Side-chain substitutions in an antibody Fv against a CENP-V/GFA domain-containing protein

The target was a CENP-V/GFA domain-containing protein: MPTLSLDETANCACGAVSLRIEGPVLSMLVCSCLDCRKATGTGHSAVILMSTDAVEISGDVKGHTRKAASGSEITRNFCPECGTPLFARTARAPLLALIPAGLFDNPDWFAPRQAIFSRTHLQWDTLNEALPQYDTYRDTGGF

The starting Fv, numbered sequentially along each chain, was: VH: EVQLVESGGGLVQPGGSLRLSCAASGFTSRPPFRHWVRQAPGKGLEWVASIDENEGDTYYADSVKGRFTISADTSKNTAYLQMNSLRAEDTAVYYCARENGSGAMAYWGQGTLVTVSS VL: DIQMTQSPSSLSASVGDRVTITCRASQSIIHILAWYQQKPGKAPKLLIYSTDNLESGVPSRFSGSRSGTDFTLTISSLQPEDFATYYCQQTFIIPLTFGQGTKVEIK

This is the structural model for those sequences.
Amino acid sequence: MPTLSLDETANCACGAVSLRIEGPVLSMLVCSCLDCRKATGTGHSAVILMSTDAVEISGDVKGHTRKAASGSEITRNFCPECGTPLFARTARAPLLALIPAGLFDNPDWFAPRQAIFSRTHLQWDTLNEALPQYDTYRDTGGF
Amino acid sequence: EVQLVESGGGLVQPGGSLRLSCAASGFTSRPPFRHWVRQAPGKGLEWVASIDENEGDTYYADSVKGRFTISADTSKNTAYLQMNSLRAEDTAVYYCARENGSGAMAYWGQGTLVTVSS
Amino acid sequence: DIQMTQSPSSLSASVGDRVTITCRASQSIIHILAWYQQKPGKAPKLLIYSTDNLESGVPSRFSGSRSGTDFTLTISSLQPEDFATYYCQQTFIIPLTFGQGTKVEIK
Repeated sequence: MPTLSLDETANCACGAVSLRIEGPVLSMLVCSCLDCRKATGTGHSAVILMSTDAVEISGDVKGHTRKAASGSEITRNFCPECGTPLFARTARAPLLALIPAGLFDNPDWFAPRQAIFSRTHLQWDTLNEALPQYDTYRDTGGF
Repeated sequence: EVQLVESGGGLVQPGGSLRLSCAASGFTSRPPFRHWVRQAPGKGLEWVASIDENEGDTYYADSVKGRFTISADTSKNTAYLQMNSLRAEDTAVYYCARENGSGAMAYWGQGTLVTVSS
Repeated sequence: DIQMTQSPSSLSASVGDRVTITCRASQSIIHILAWYQQKPGKAPKLLIYSTDNLESGVPSRFSGSRSGTDFTLTISSLQPEDFATYYCQQTFIIPLTFGQGTKVEIK
């Protein structure tokens, strides 16, 4: 998989929160699970995986914690002023952050290599059919 | 120049306690995680504990849960490992480590030896 | 928990040899694997992060690759200073596990 390093700033819609991102992108993926559909209000999430060391947050964020499909707790952080989703962290992978690709103004570099939770994929939500498709997490190579 | 320096190792009897320190200096930014990794004589590397210095969350290997406590004093750039109820299998060189921006442990101290022996 | 299985446990090689060390993860760790070199009495030194990225100051004879959950460290032409023990480590999920190590010795 290609190694991409980012040196970018991403802002919430209202500008109250910014993320400064410097470092390698560890993974790019889309997920059609029900939790991701509810978290985004659309058919799938589109996220990059970064080390928390690579992400610096300016401004106040609010988090909401729930249990993910994996059984681990996930905390989704958002701007309390405008509601923009900013990043998520899981208790299982505390060194990592999940960042919506759409948070960046120009995410042309976003090239997901896989789609997970395809069994809950919606008919109207067209995904790139060439992506490796997984019903849930990969059993031997899951996230 | 970035540096991690461990201290506090020594000889202790089984059931005893010891507190290790890891002082950080020279970092231009402060990565959130500090790690303890140990190596028994002639053996491989074993992750022991980690702390998120920004949020205070702590994580432990099963072999040390309930006996070891990791903590940090961010004003001193220092992390600590309080080791209680020590056992012979805890005998090791204890390294402190920090990540680069990729999740890999790029920065290591020189280690401090803990010997647990009757 | 993710087990990291290194092979071989040890190997003997001559200066100039191509050396290959493998590390298998018991489940996917994506690309979140590092390789370390350790010489006797010294702390580990990061060689490669994120599967195939060389840490600053590491010679280009070191390289990393991945096929699924199989990861490989390659030394294209072994030098006298490369005789050491090598460890892989995953930092994807806790516990942050290392392989058992591979000792590279002079033949």

All structures and outcomes described here were computed, by predicting each complex and assessing its interface, and none was measured.

1. Following heavy-chain H35I and G101L and light-chain S50F, predicted binding to the target was greatly reduced. Heavy-chain H35 had rested against target L95, heavy-chain G101 had skimmed the surface around target P24 and D53, and light-chain S50 had grazed target L26. The new design could not be placed reliably on the target, so no contacts were available to explain the loss. The starting design remained the running best.

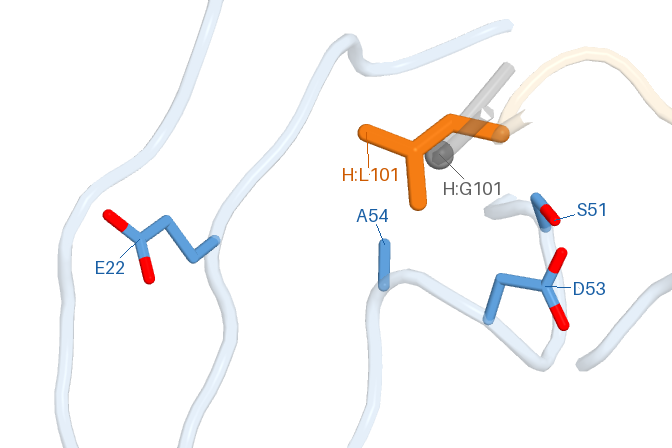
Heavy-chain G101L beside target E22, S51, D53 and A54, with the old side chain in gray, the new one in orange and target residues in blue. These views use one predicted model apiece and draw its polar contacts as dashes; the text goes by what most predictions agree on, which may be fewer bonds.

2. Heavy-chain P32R had a favorable effect on predicted binding. The proline, in CDR-H1, had lain against target T52 and D53, whereas the arginine formed a hydrogen bond through its backbone to D53. Its positive charge may also have suited that acidic residue, despite the nearby like charge of target R89. This design became the running best.

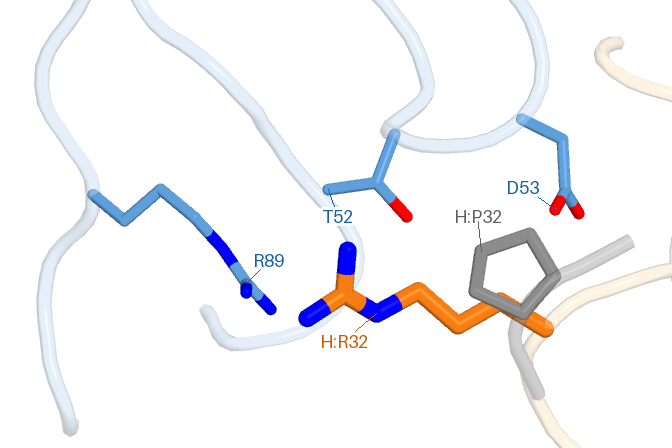
Heavy-chain P32R with target T52, D53 and R89.

3. Where heavy-chain R32Q and light-chain D52N and F92W were made, modelled affinity fell steeply. Heavy-chain R32 had bonded to target D53, light-chain F92 had sat against target L96 and F143, and light-chain D52 had been peripheral. No dependable binding arrangement emerged, leaving the responsible substitution unidentified. None was kept.

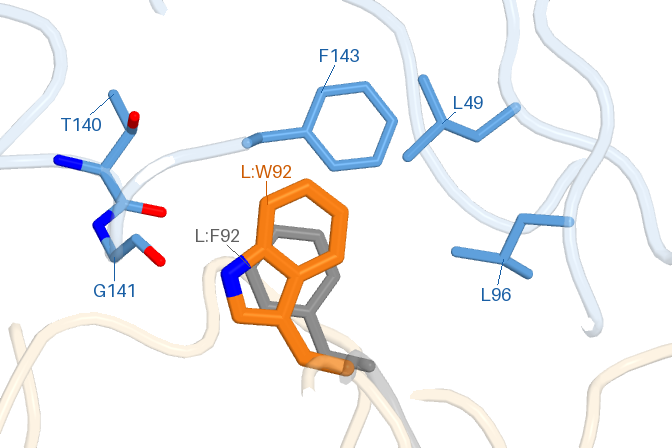
Light-chain F92W, laid onto the earlier design's pose, with target L49, L96, T140, G141 and F143.

4. With heavy-chain R30K and light-chain I94V, the binder was predicted to hold the target about as tightly as before. Heavy-chain position 30 gave up only a marginal contact with target D53. In CDR-L3, valine kept both the backbone-to-backbone hydrogen bond with target R92 and the packing against target P94, suggesting that a smaller branched hydrocarbon sufficed there. The running best was unchanged.

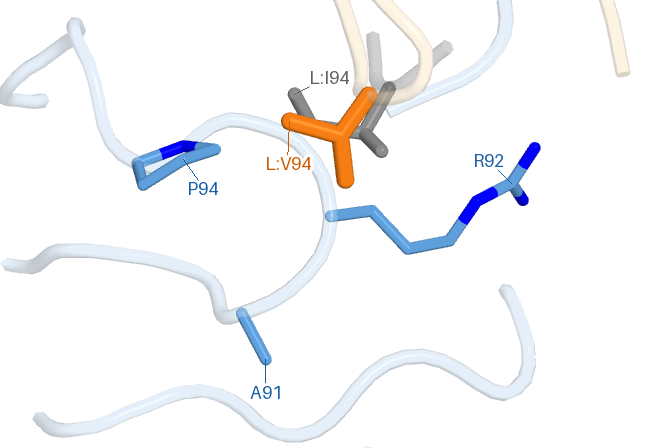
Light-chain I94V with target A91, R92 and P94.

5. Following heavy-chain G101L and light-chain I30L, computed binding was enhanced. In CDR-H3, leucine settled against target P24, D53 and A54, on a surface that glycine had hardly reached. Light-chain position 30 remained loosely engaged, and heavy-chain H35 lost its contact with target L95. The added CDR-H3 packing was a plausible source of the gain, although neither substitution was tested alone and G101L had also been part of the poor design 1. Both were carried forward.

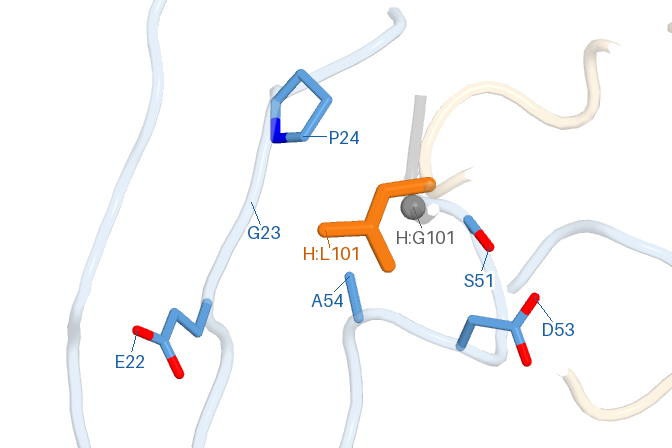
Heavy-chain G101L with target P24, S51, D53 and A54.

6. The computed effect of heavy-chain Y59E and light-chain I94D was strongly unfavorable for binding. Both original side chains had leaned on target P94, and the isoleucine had also packed against and hydrogen-bonded to target R92. The prediction gave no trustworthy placement for the new design. Surrounding a nonpolar proline with carboxylates may have been costly, since charged groups resist losing their water. The pair was discarded.

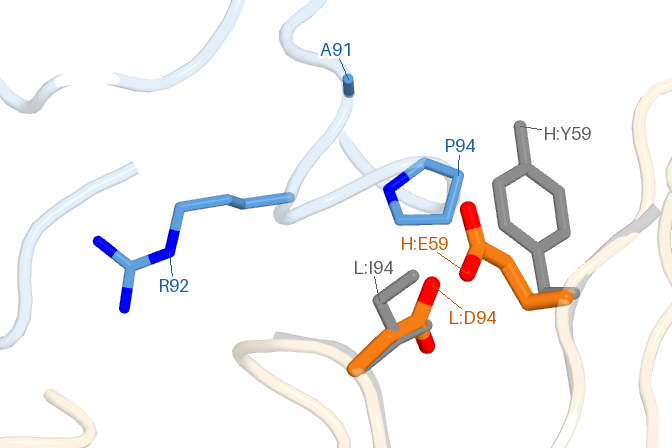
Light-chain I94D and heavy-chain Y59E, laid onto the earlier design's pose, with target A91, R92 and P94.

7. Where heavy-chain L101M and light-chain S28P were made, predicted affinity was essentially preserved. Methionine, similar to leucine in size and nonpolar character, covered the same target residues, P24, D53 and A54. In CDR-L1, proline added target D139 to the serine's contact with target T140, without evident net benefit. The running best stood.

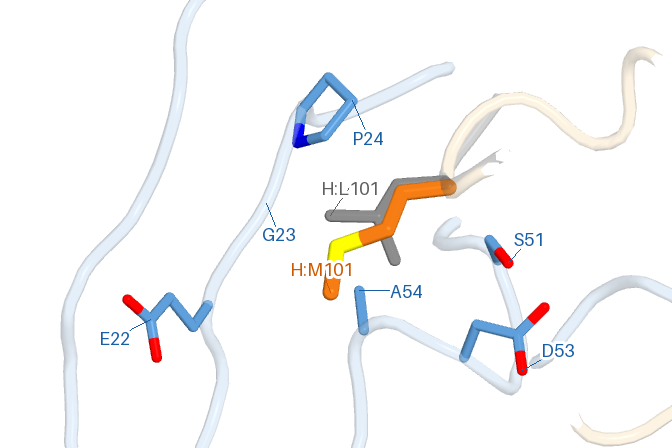
Heavy-chain L101M with target P24, S51, D53 and A54.

8. With heavy-chain E99Y, the binder appeared in the model to bind less tightly. This CDR-H3 glutamate had touched target L95 and D53, despite sharing the latter's negative charge, and tyrosine retained only L95. Elsewhere, heavy-chain H35 regained target L95, light-chain L30 reached target L29 and light-chain H31 hydrogen-bonded to target S27, while light-chain F92 lost target G141. The contacts did not readily explain the decline, but removing an apparent charge conflict had evidently been no guarantee of improvement. Glutamate was retained.

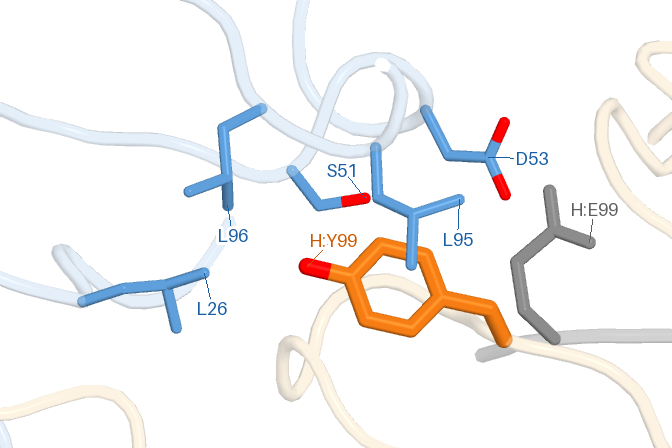
Heavy-chain E99Y with target L26, S51, D53, L95 and L96.

9. Following heavy-chain R32G and light-chain I32Y and S50A, predicted binding was sharply reduced. The arginine had bonded to target D53, while both light-chain residues had brushed target L26, with I32 also near target L49 and L96. The resulting complex was too uncertain to interpret. Loss of the arginine or crowding by tyrosine could have contributed, and the running best stayed as it was.

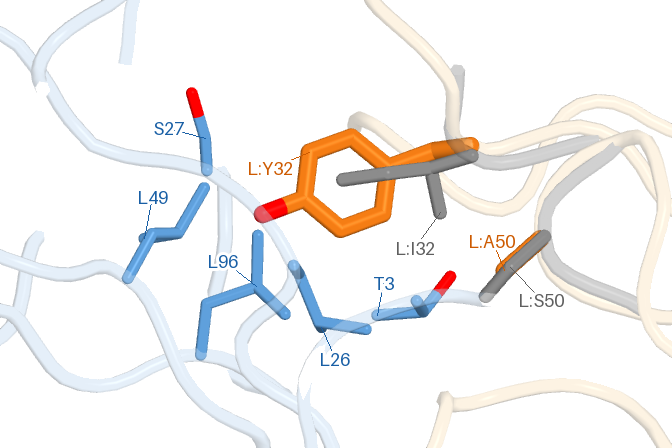
Light-chain I32Y and S50A, laid onto the earlier design's pose, with target T3, L26, S27, L49 and L96.

10. Light-chain S28Y was about neutral for modelled binding. Serine had rested on target T140, whereas tyrosine extended across target R138, D139 and T140 and hydrogen-bonded to R138. Why these extra contacts with the short helix brought no clear gain was not apparent. The substitution was not adopted.

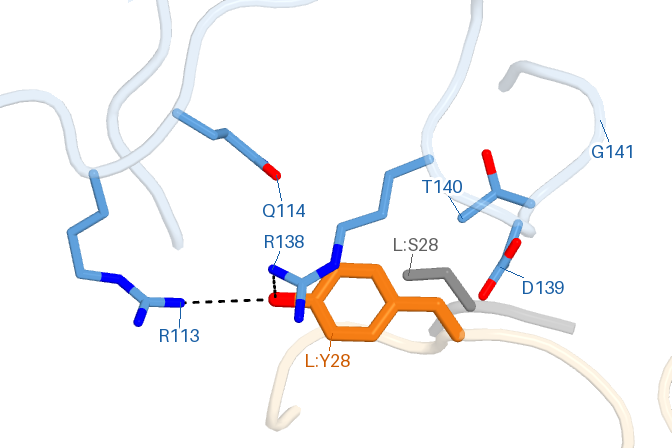
Light-chain S28Y with target R138, D139, T140 and G141.

11. Where heavy-chain L101H and light-chain I94E were made, computed affinity dropped markedly. The binder shifted on the target, and histidine exchanged the leucine's packing against target P24, D53 and A54 for a backbone hydrogen bond to target S51. Glutamate kept the backbone bond with target R92 but lost the packing against R92 and P94. Hydrogen bonds apparently did not make up for the lost nonpolar contact, though the two positions could not be judged separately. Neither change was kept.

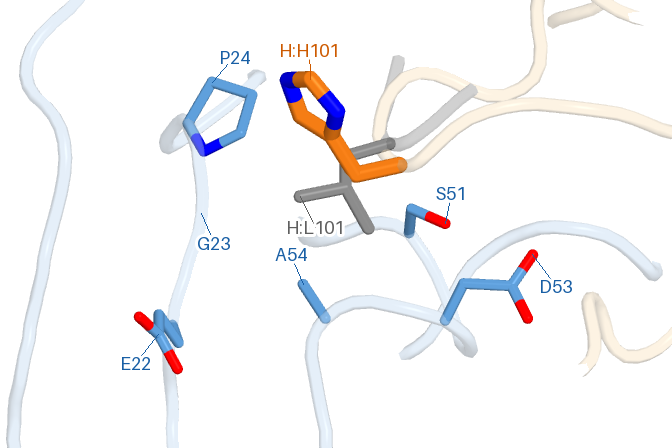
Heavy-chain L101H with target P24, S51, D53 and A54.

12. With heavy-chain N100K and light-chain H31K and I94N, the binder was expected to bind less tightly. Heavy-chain position 100 lost its faint contacts with target S51 and D53, and light-chain K31 only grazed target L26, against which histidine had packed. Light-chain N94 kept the backbone bond with target R92 and the contact with target P94, but no longer packed against R92. Heavy-chain E99 also lost its packing against target D53, while heavy-chain H35 regained target L95. Several small losses may have added up, and the design was set aside.

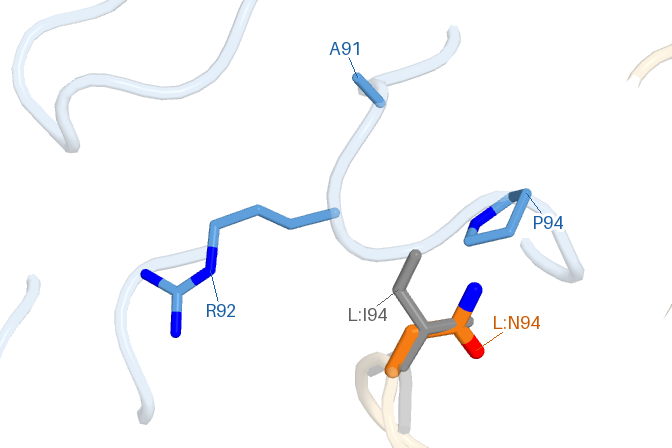
Light-chain I94N with target A91, R92 and P94.

13. Following heavy-chain L101A and light-chain L30Y, predicted binding was practically unaltered. Of the leucine's partners, alanine retained only target A54. Tyrosine turned a loose CDR-L1 contact into packing against target S27, L29, L49 and F143. Light-chain I32 also closed onto target L26 and L96, and light-chain D52 hydrogen-bonded to target T3. Light-chain gains may thus have offset a heavy-chain loss. The running best was not replaced.

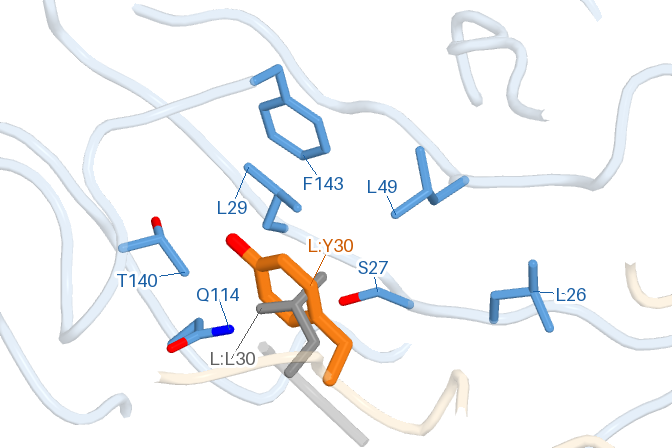
Light-chain L30Y with target S27, L29, L49 and F143.

14. Light-chain H31V and I93M together had a roughly neutral effect on computed binding. Valine loosened the contact with target L26, while methionine kept the isoleucine's packing against target R92 and A93 and reached target G141. Light-chain I32 also gained packing against target L96. These modest changes may have cancelled, and neither substitution was carried forward.

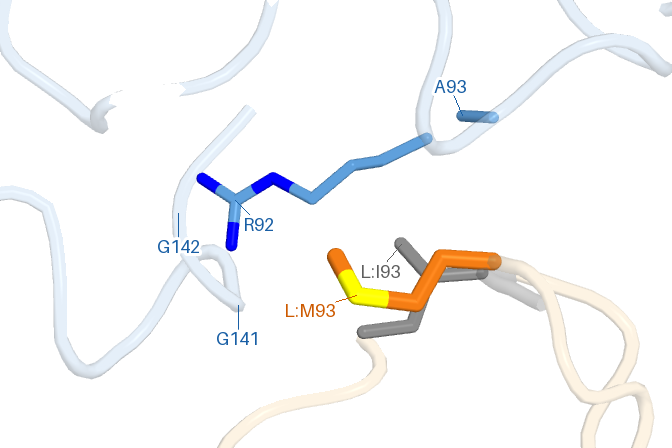
Light-chain I93M with target R92, A93, G141 and G142.

15. Where heavy-chain R32D was made, predicted affinity fell far below that of the running best. Aspartate still touched target D53, but it lacked the arginine's backbone hydrogen bond and set one negative charge beside another. The binder shifted, breaking the salt bridge between heavy-chain E55 and target R89. Heavy-chain L101 also lost its packing against target P24, as did light-chain I94 against target R92. Repulsion from target D53 was a likely cause of this wider disturbance, and arginine was retained.

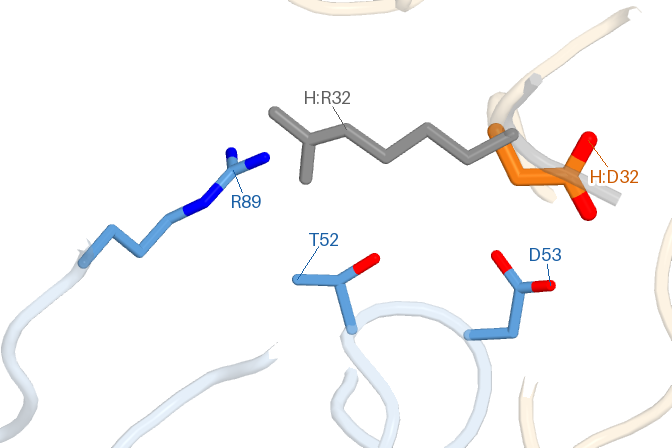
Heavy-chain R32D with target T52, D53 and R89.

16. With heavy-chain G103P and M105F and light-chain I93L, the binder was predicted to bind more tightly. In CDR-H3, proline pressed against target L95 and L96, where glycine had scarcely met L95, and heavy-chain H35 recovered its own contact with L95. Light-chain L93 kept target R92 and A93 and added target F143. Heavy-chain position 105 had no persistent target contact before or after, so any contribution from it was presumably indirect. Fuller coverage of nonpolar surface probably helped, although no substitution could be credited individually. All three were kept.

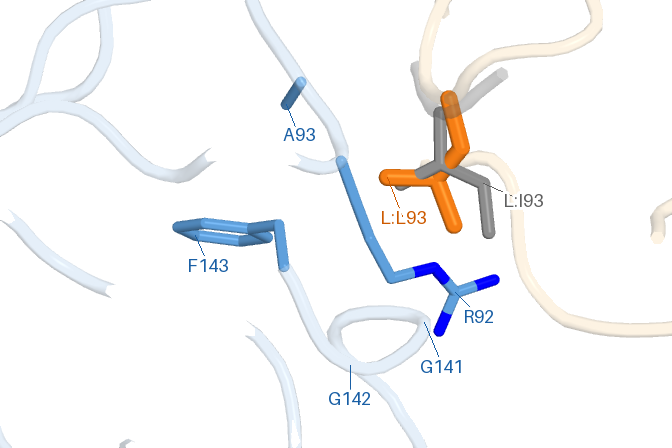
Light-chain I93L with target R92, A93, G141, G142 and F143.

Design 16 was the best overall, with a confidently modelled interface and far better predicted binding than the start. It carried heavy-chain P32R, G101L, G103P and M105F and light-chain I30L and I93L.

Its sequence was: VH: EVQLVESGGGLVQPGGSLRLSCAASGFTSRPRFRHWVRQAPGKGLEWVASIDENEGDTYYADSVKGRFTISADTSKNTAYLQMNSLRAEDTAVYYCARENLSPAFAYWGQGTLVTVSS VL: DIQMTQSPSSLSASVGDRVTITCRASQSILHILAWYQQKPGKAPKLLIYSTDNLESGVPSRFSGSRSGTDFTLTISSLQPEDFATYYCQQTFLIPLTFGQGTKVEIK

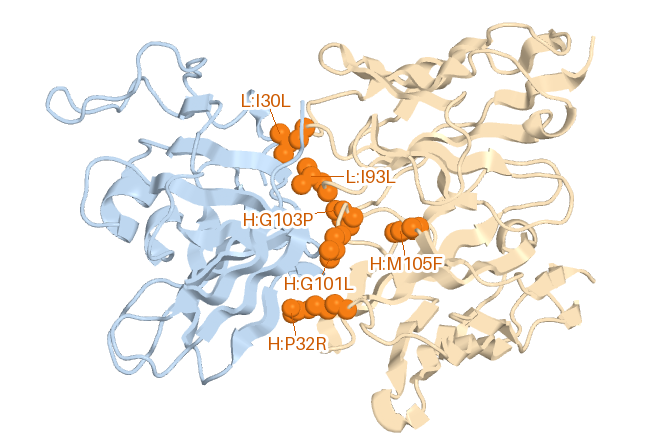
The whole final complex, with the target in pale blue, the binder in pale orange and side chains that differ from the start as orange spheres.

The predictions favored a binder that covered the target loop from R92 to L95, and the adjoining L96, with mostly nonpolar or aromatic side chains. Heavy-chain F33, H35, Y59 and P103 and light-chain F92, L93, I94 and L96 supplied that cover. At light-chain position 94, isoleucine or valine combined packing with a backbone hydrogen bond to target R92. At heavy-chain position 101, leucine or methionine suited the patch formed by target P24, D53 and A54, and alanine was tolerated in the company of light-chain Y30.

Among polar residues, the predictions favored arginine at heavy-chain position 32 and glutamate over tyrosine at heavy-chain position 99, both beside target D53. The best design also paired heavy-chain D52 and E55 with target R89 in salt bridges, although those positions were never varied. Light-chain Q27, S28 and H31 hydrogen-bonded to the target backbone, and a larger side chain at light-chain position 28 added contact without predicted benefit.

The clearest things to avoid, each tested alone, were aspartate at heavy-chain position 32 and tyrosine at heavy-chain position 99. The predictions also disfavored every design with a polar or acidic residue at light-chain position 94, including those that added glutamate at heavy-chain position 59 or histidine at heavy-chain position 101, though these were seen only in combination.